# Refining a nanobody against a bacterial N-acetyltransferase

The target was bacterial [ribosomal protein bS18]-alanine N-acetyltransferase, which acetylates the amino terminus of bS18.

Target sequence: MSLEESLLFREATVADLKSIMNVENAAFTVPWTEAAFRNEFIINQYAYYLLAVHEEQVVGYAGVWLVLDEGHITNIAIHPDYQGNHYGEALLREMIRVAKERGIVRMTLEVRVSNDVAQGLYKKLGFQDGAIRKNYYPDTKEDALVMWVDL

Starting nanobody sequence: QVQLQESGGGLVQAGSSLRLACAATGSISDFLAVGWYRQAPGKQRGMVAIISRSGGTIYADSVKGRFTISRDNAKNTVYLQMNSLKPEDTATYYCHALDSPPVGGYLELVNYWGQGTQVTVSS

This is the structural model for those sequences.
Amino acid sequence: MSLEESLLFREATVADLKSIMNVENAAFTVPWTEAAFRNEFIINQYAYYLLAVHEEQVVGYAGVWLVLDEGHITNIAIHPDYQGNHYGEALLREMIRVAKERGIVRMTLEVRVSNDVAQGLYKKLGFQDGAIRKNYYPDTKEDALVMWVDL
Amino acid sequence: QVQLQESGGGLVQAGSSLRLACAATGSISDFLAVGWYRQAPGKQRGMVAIISRSGGTIYADSVKGRFTISRDNAKNTVYLQMNSLKPEDTATYYCHALDSPPVGGYLELVNYWGQGTQVTVSS
């Protein structure tokens, strides 16, 4: 059995906040804050978060804003100890499946123009290049590539 | 730096039509959704109509069949066609836009609001 075949998915709630923060703090040098995630779960009516679970441990999450028939991916993160097992791809495929079931007809995201690895993954899943948003990322002033897929 | 400017409000008789417009200084094709909210005196601001970037729409039950939201990306403008107006439609109408958050760092809702345009429907 591959690690990918043992991976389970479920919707995140505010009760999962500690588990999400463990992944977030491990995966990013500038992580989102606990308060930001709490706002997503309690206040943001558009937010939907999906957990990847391996042997009862949360190993990753993906977020999307579901706005009518439009889905906008906010983030995908896999705990570094579990990277290299195709979990990011599996999680994104599951997010797309859930989005389709919820009537989403197009998904979009922003990605740094320099992030070839993430762009490669998104292209593998059918995302196409769209517009450039200039100086989009506040930390570096790097441009964002908007990518999109029709579902 | 995005600014939204509403126009088209006014005083009309019940049964009349008005067309509201919302011009944006940014590209409306970049927003996840744009729409109209309204607020009558003593009431909370409520959704009237929203159109997503993909073209999906939703309307408040009180305006279904009477109001139509549309957009013109080339003119960077969102419209609200309001037919069969009732005194209950009297309110300040606000344009709203929802922008996407950047991936991986800054999770803030990016909402833009216009200044509002008054619609008054007399009986």

The site spanned target strands carrying Trp65, Glu70, His72, Glu110 and Arg133, flanked by loops carrying Leu68, Asp69, Tyr136 and Tyr137. Numbering ran sequentially along each chain, without an antibody scheme. All structures and effects on binding came from computational prediction, not laboratory measurement.

## 1. p.Asp30Glu + p.Leu32Asn + p.Leu98Met

This candidate's predicted affinity came out far behind that of the starting design, the first incumbent. Originally, binder Asp30 lay against target Arg133, Leu32 against target Trp65, Val67 and His72, and Leu98 against target Tyr46. The candidate could not be placed reliably. Polar asparagine may have suited that largely hydrophobic patch poorly, but no change was isolated.

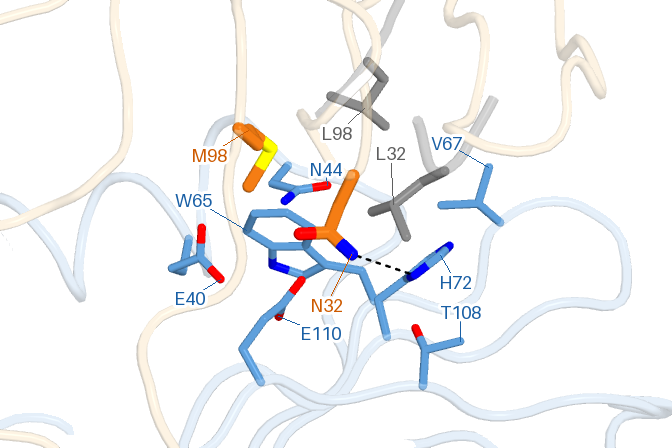
Binder p.Leu32Asn + p.Leu98Met, with old side chains gray and new ones orange, near target Trp65, Val67 and His72 in blue. Here and below, any dashes link polar atoms that lie close in one sampled model; the text goes by what most predictions agree on, which may be fewer bonds.

## 2. p.Ser54Thr

The binder was altered by p.Ser54Thr, and its modelled grip loosened. In CDR2, Ser54 had hydrogen-bonded to target Glu70 through both backbone and side chain. Threonine kept a hydroxyl, so its extra methyl may have been awkward, though the new geometry was too uncertain to tell.

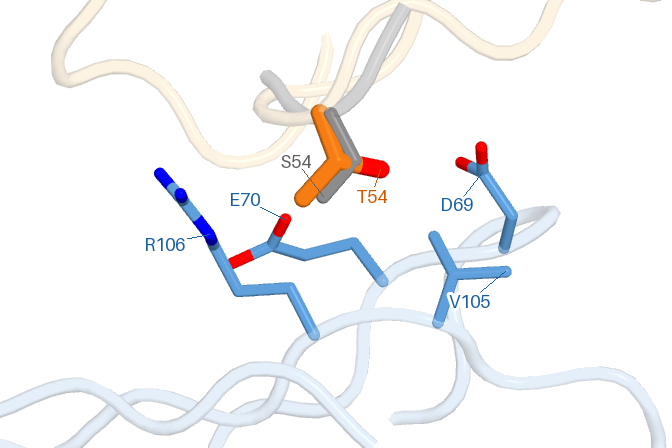
Binder p.Ser54Thr, overlaid on the incumbent's pose, near target Asp69, Glu70 and Arg106.

## 3. p.Asp30Glu + p.Ser100Trp + p.Leu107Tyr

These changes were expected to weaken binding. In CDR3, Ser100 had hydrogen-bonded to target Glu110, Arg133 and Tyr136, while binder Leu107 touched target Trp32 and Glu40. No dependable complex emerged. Two bulky rings may have disrupted these contacts, but the longer acid at binder position 30 could also have contributed.

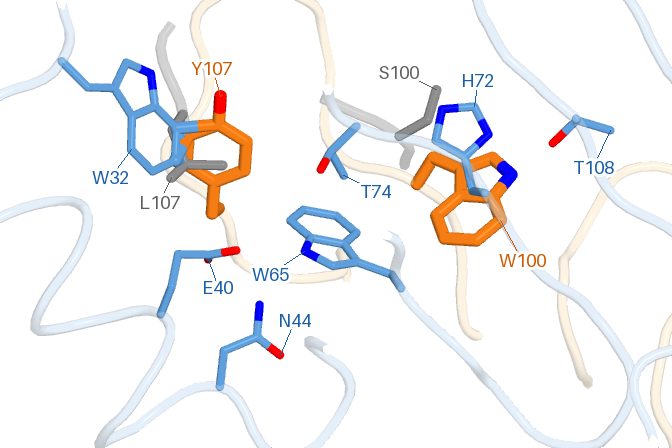
Binder p.Ser100Trp + p.Leu107Tyr near target Trp32, Trp65 and His72.

## 4. p.Gly56Asp + p.Leu98Phe + p.Leu107Gln

Computed against the incumbent, this combination was strongly negative for binding. The backbone of binder Gly56 had hydrogen-bonded to target Asp69, so an aspartate there plausibly brought charge repulsion. The leucines facing target Tyr46 and Trp32 were also replaced, and without a trustworthy structure the cause stayed open.

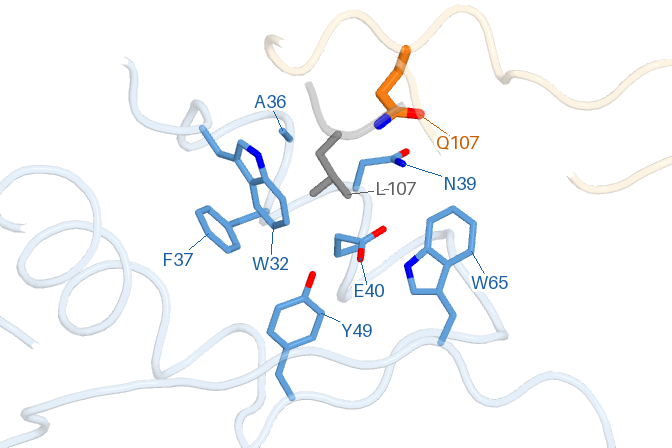
Binder p.Leu107Gln, overlaid on the incumbent's pose, near target Trp32, Glu40 and Trp65.

## 5. p.Ser54Gln

The p.Ser54Gln change seemed to hurt predicted binding. Glutamine's contacts could not be assigned, but its longer side chain may have failed to reproduce the compact serine's hydrogen bond to target Glu70. The starting design remained the incumbent.

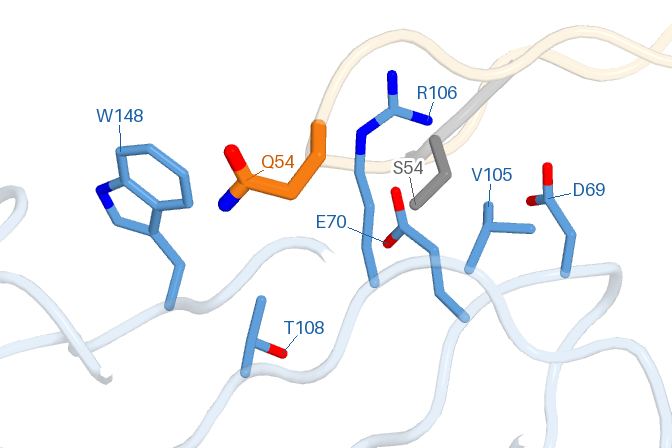
Binder p.Ser54Gln near target Glu70, Val105 and Arg106.

## 6. p.Ser100Arg + p.Pro102Leu + p.Leu107Pro

With these changes, the modelled binder held the target more firmly, and all three were carried forward. Binder Arg100 replaced serine's hydrogen bond to target Glu110 with a salt bridge, lay against target Trp65 and His72, and hydrogen-bonded to the backbone of His72 and Ile73. Its length and positive tip appeared to suit an aromatic surface beside an acid.

Binder Leu102 kept proline's contacts with target Tyr136 and Tyr137 and added Pro138. Binder Pro107 kept target Trp32 and exchanged Glu40 for Trp65 and Thr74. The joint gain came even though binder Arg53 lost its salt bridge to target Glu70.

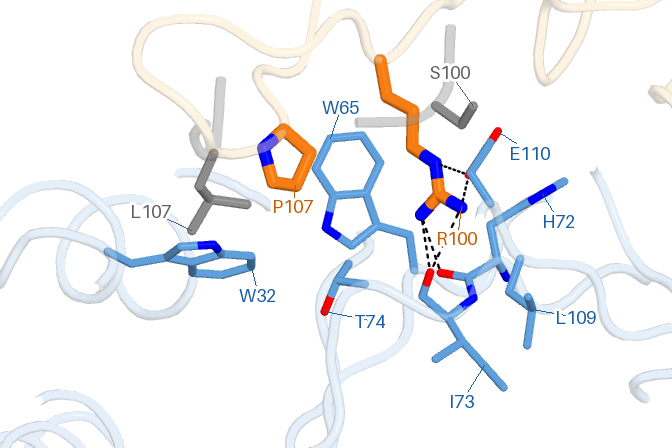
Binder p.Ser100Arg + p.Leu107Pro near target Trp32, Trp65, His72 and Glu110.

## 7. p.Leu32His + p.Leu98Asp + p.Leu102Val

Predicted affinity came out far behind the new incumbent's. Binder Leu32 had covered target Trp65 and His72, Leu98 target Tyr46 and Val67, and Leu102 the target's Tyr136 loop. The candidate's placement was unresolved, but putting polar or charged groups on hydrophobic surfaces was a plausible cost.

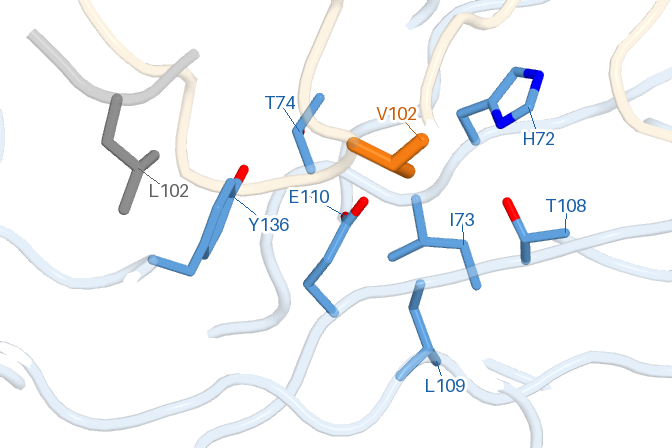
Binder p.Leu102Val, overlaid on the incumbent's pose, with target His72, Glu110 and Tyr136.

## 8. p.Asp30Asn + p.Leu102Ala + p.Pro107Thr

These changes greatly loosened the binder's computed grip. Asparagine removed the charge behind binder Asp30's salt bridge to target Arg133, alanine shortened the side chain facing the target's Tyr136 loop, and threonine replaced the rigid proline beside target Trp65. No reliable arrangement emerged, and the effects could not be separated.

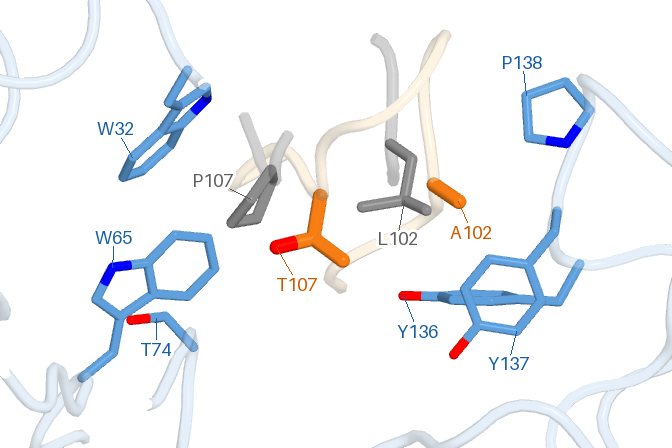
Binder p.Leu102Ala + p.Pro107Thr near target Trp32, Trp65, Tyr136 and Tyr137.

## 9. p.Arg100Ser

This reversion was expected to weaken binding. Serine kept contact with target Trp65 and Tyr136 and hydrogen-bonded to Arg133, but lost the Glu110 salt bridge and the bonds to the His72 and Ile73 backbone. Undoing a single change showed that binder Arg100 contributed in its own right, probably through those longer-reaching interactions.

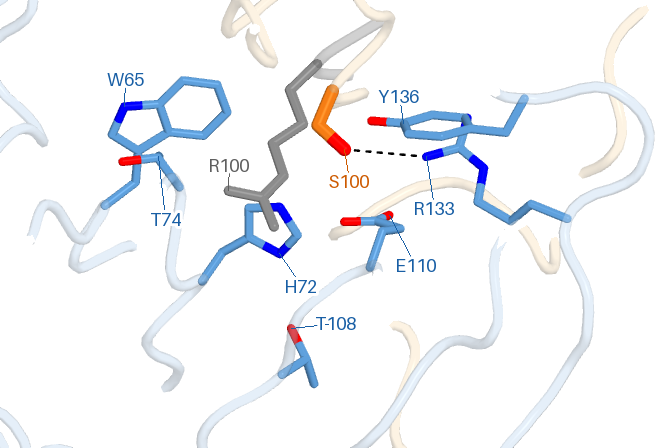
Binder p.Arg100Ser near target His72, Glu110 and Arg133.

## 10. p.Leu102Ala

Computed against the incumbent, p.Leu102Ala was strongly positive for binding and was carried forward. Alanine still touched target Tyr136 and Tyr137 but gave up Pro138. Among other shifts, binder Gly56 regained its backbone bond to target Asp69, and binder Arg100 settled against target Glu110.

The smaller side chain may have let the wider interface seat better. The same change had appeared in candidate 8, illustrating how companion changes can conceal a useful one.

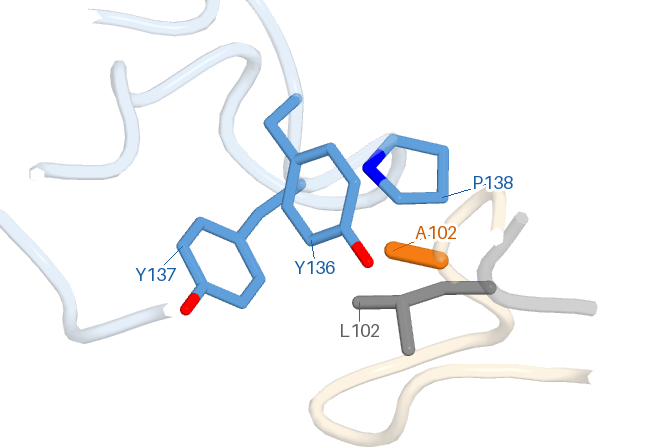
Binder p.Leu102Ala near target Tyr136, Tyr137 and Pro138.

## 11. p.Ser52Val

The p.Ser52Val change seemed to hurt predicted binding badly. Valine kept serine's contact with target Leu68 and added Glu70, but had no hydroxyl to bond with Asp69. Binder Gly56 also lost its bond to that aspartate, while binder Arg53 paired with target Glu110 near the like-charged Arg133. Serine had probably helped position CDR2.

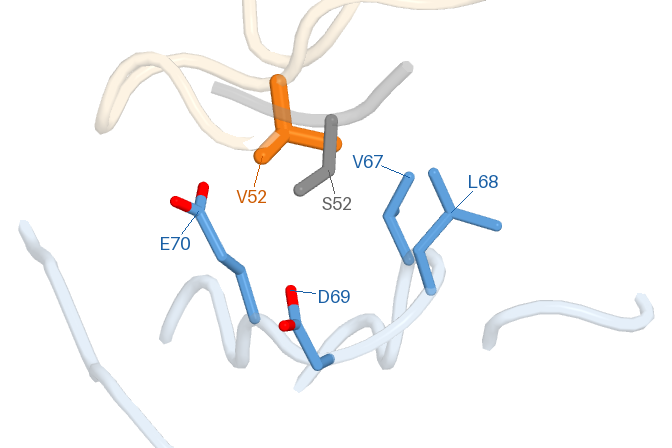
Binder p.Ser52Val near target Leu68, Asp69 and Glu70.

## 12. p.Leu32Ile + p.Leu98Lys + p.Gly104Lys

With these changes, the modelled binder held the target far less firmly. Both leucines had rested on target aromatic residues, whereas binder Gly104 only grazed target Arg112, Tyr137 and Pro138. The new contacts were uncertain. Lysine may have been unwelcome beside hydrophobic Val67 or positive Arg112 on the target.

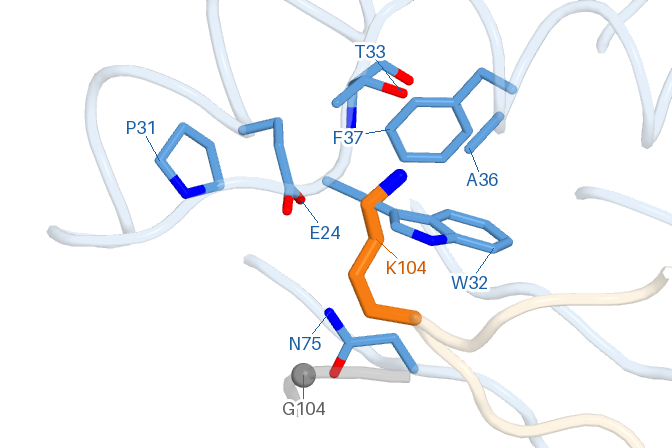
Binder p.Gly104Lys, overlaid on the incumbent's pose, with target Glu24, Trp32 and Asn75.

## 13. p.Ser52Thr + p.Ser54Thr + p.Ala102Leu

Predicted affinity came out about even, so the incumbent stayed. The binder shifted, and its Thr52 hydrogen-bonded to target Glu70 instead of Asp69. Binder Thr54 kept the Glu70 bonds and added one to target Arg106, while binder Leu102 again reached target Pro138. Thr54 and Leu102 had each fared worse in single comparisons, suggesting that their effects depended on context.

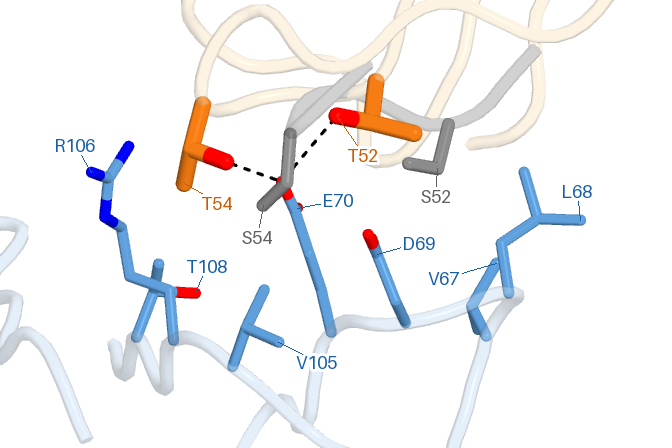
Binder p.Ser52Thr + p.Ser54Thr near target Asp69, Glu70 and Arg106.

## 14. p.Ser54Arg

The binder was altered by p.Ser54Arg, and its computed grip loosened. Arginine formed a salt bridge with target Asp69 and touched Val105 and Arg106, but lost serine's side-chain bond to Glu70. Binder Ser52 and Gly56 also lost their bonds to target Asp69. The new charge pair apparently did not repay the disturbed network.

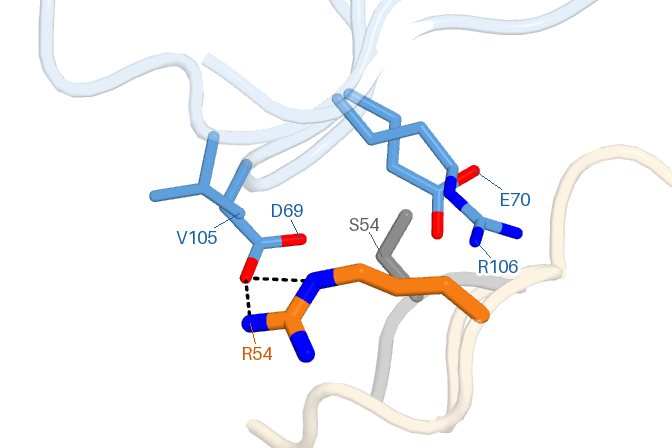
Binder p.Ser54Arg near target Asp69, Glu70, Val105 and Arg106.

## 15. p.Asp30Ser + p.Ser52Thr + p.Ser54Thr

This combination was expected to weaken binding greatly. Binder Ser30 touched target Arg133, whereas the incumbent's Asp30 had no consistent contact. Both threonines bonded to target Glu70, and binder positions 52 and 56 lost their bonds to target Asp69. Candidate 13 had similar CDR2 contacts but carried Asp30 and Leu102; the contacts did not explain the gap between them.

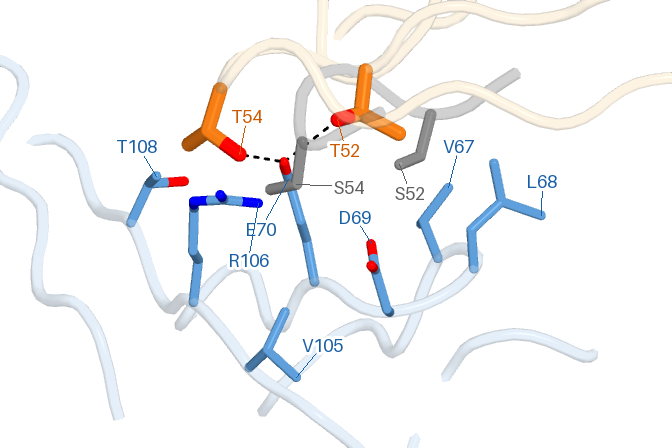
Binder p.Ser52Thr + p.Ser54Thr near target Leu68, Asp69, Glu70 and Arg106.

## What this target wanted from a binder

Candidate 10 was the best overall. It carried p.Ser100Arg + p.Pro102Ala + p.Leu107Pro and was predicted to bind far better than the start, with a confidently modelled interface.

Final sequence: QVQLQESGGGLVQAGSSLRLACAATGSISDFLAVGWYRQAPGKQRGMVAIISRSGGTIYADSVKGRFTISRDNAKNTVYLQMNSLKPEDTATYYCHALDRPAVGGYPELVNYWGQGTQVTVSS

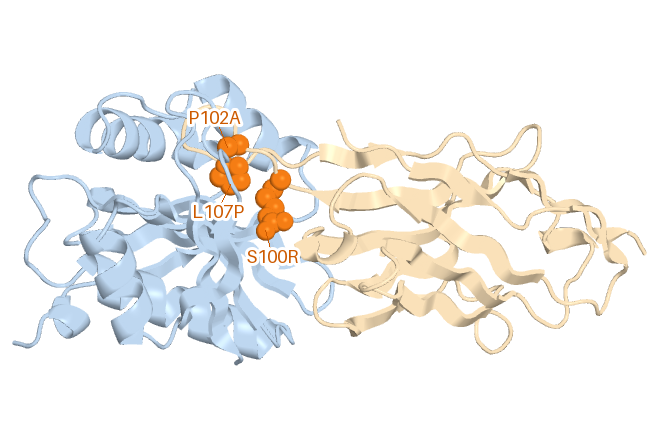
The final complex, with the target pale blue, the binder pale orange and the side chains differing from the start as orange spheres.

In CDR3, the predictions favored a long, positive arginine at 100 to reach target Glu110, and a small alanine at 102 against target Tyr136 and Tyr137. Binder Pro107 lay on target Trp65 and Thr74, although its contribution was never isolated. Binder Asp99 paired with target Arg133, Tyr106 bonded to target Glu24 and Asn75, and Leu109 covered target Tyr46 and Trp65; none of these was varied.

In CDR2, the predictions favored small hydrogen-bonding residues, Ser52, Ser54 and backbone-bonded Gly56, facing target Asp69 and Glu70. Binder Arg53 supplied a salt bridge to Glu70, and binder Ile50 and Ile58 rested on target Leu68.

They also favored keeping the binder's hydrophobic Leu32 and Leu98 and its Asp30, though these were changed only in combinations. The clearest things to avoid were valine at 52, enlarging 54 on its own, and shortening Arg100 to serine.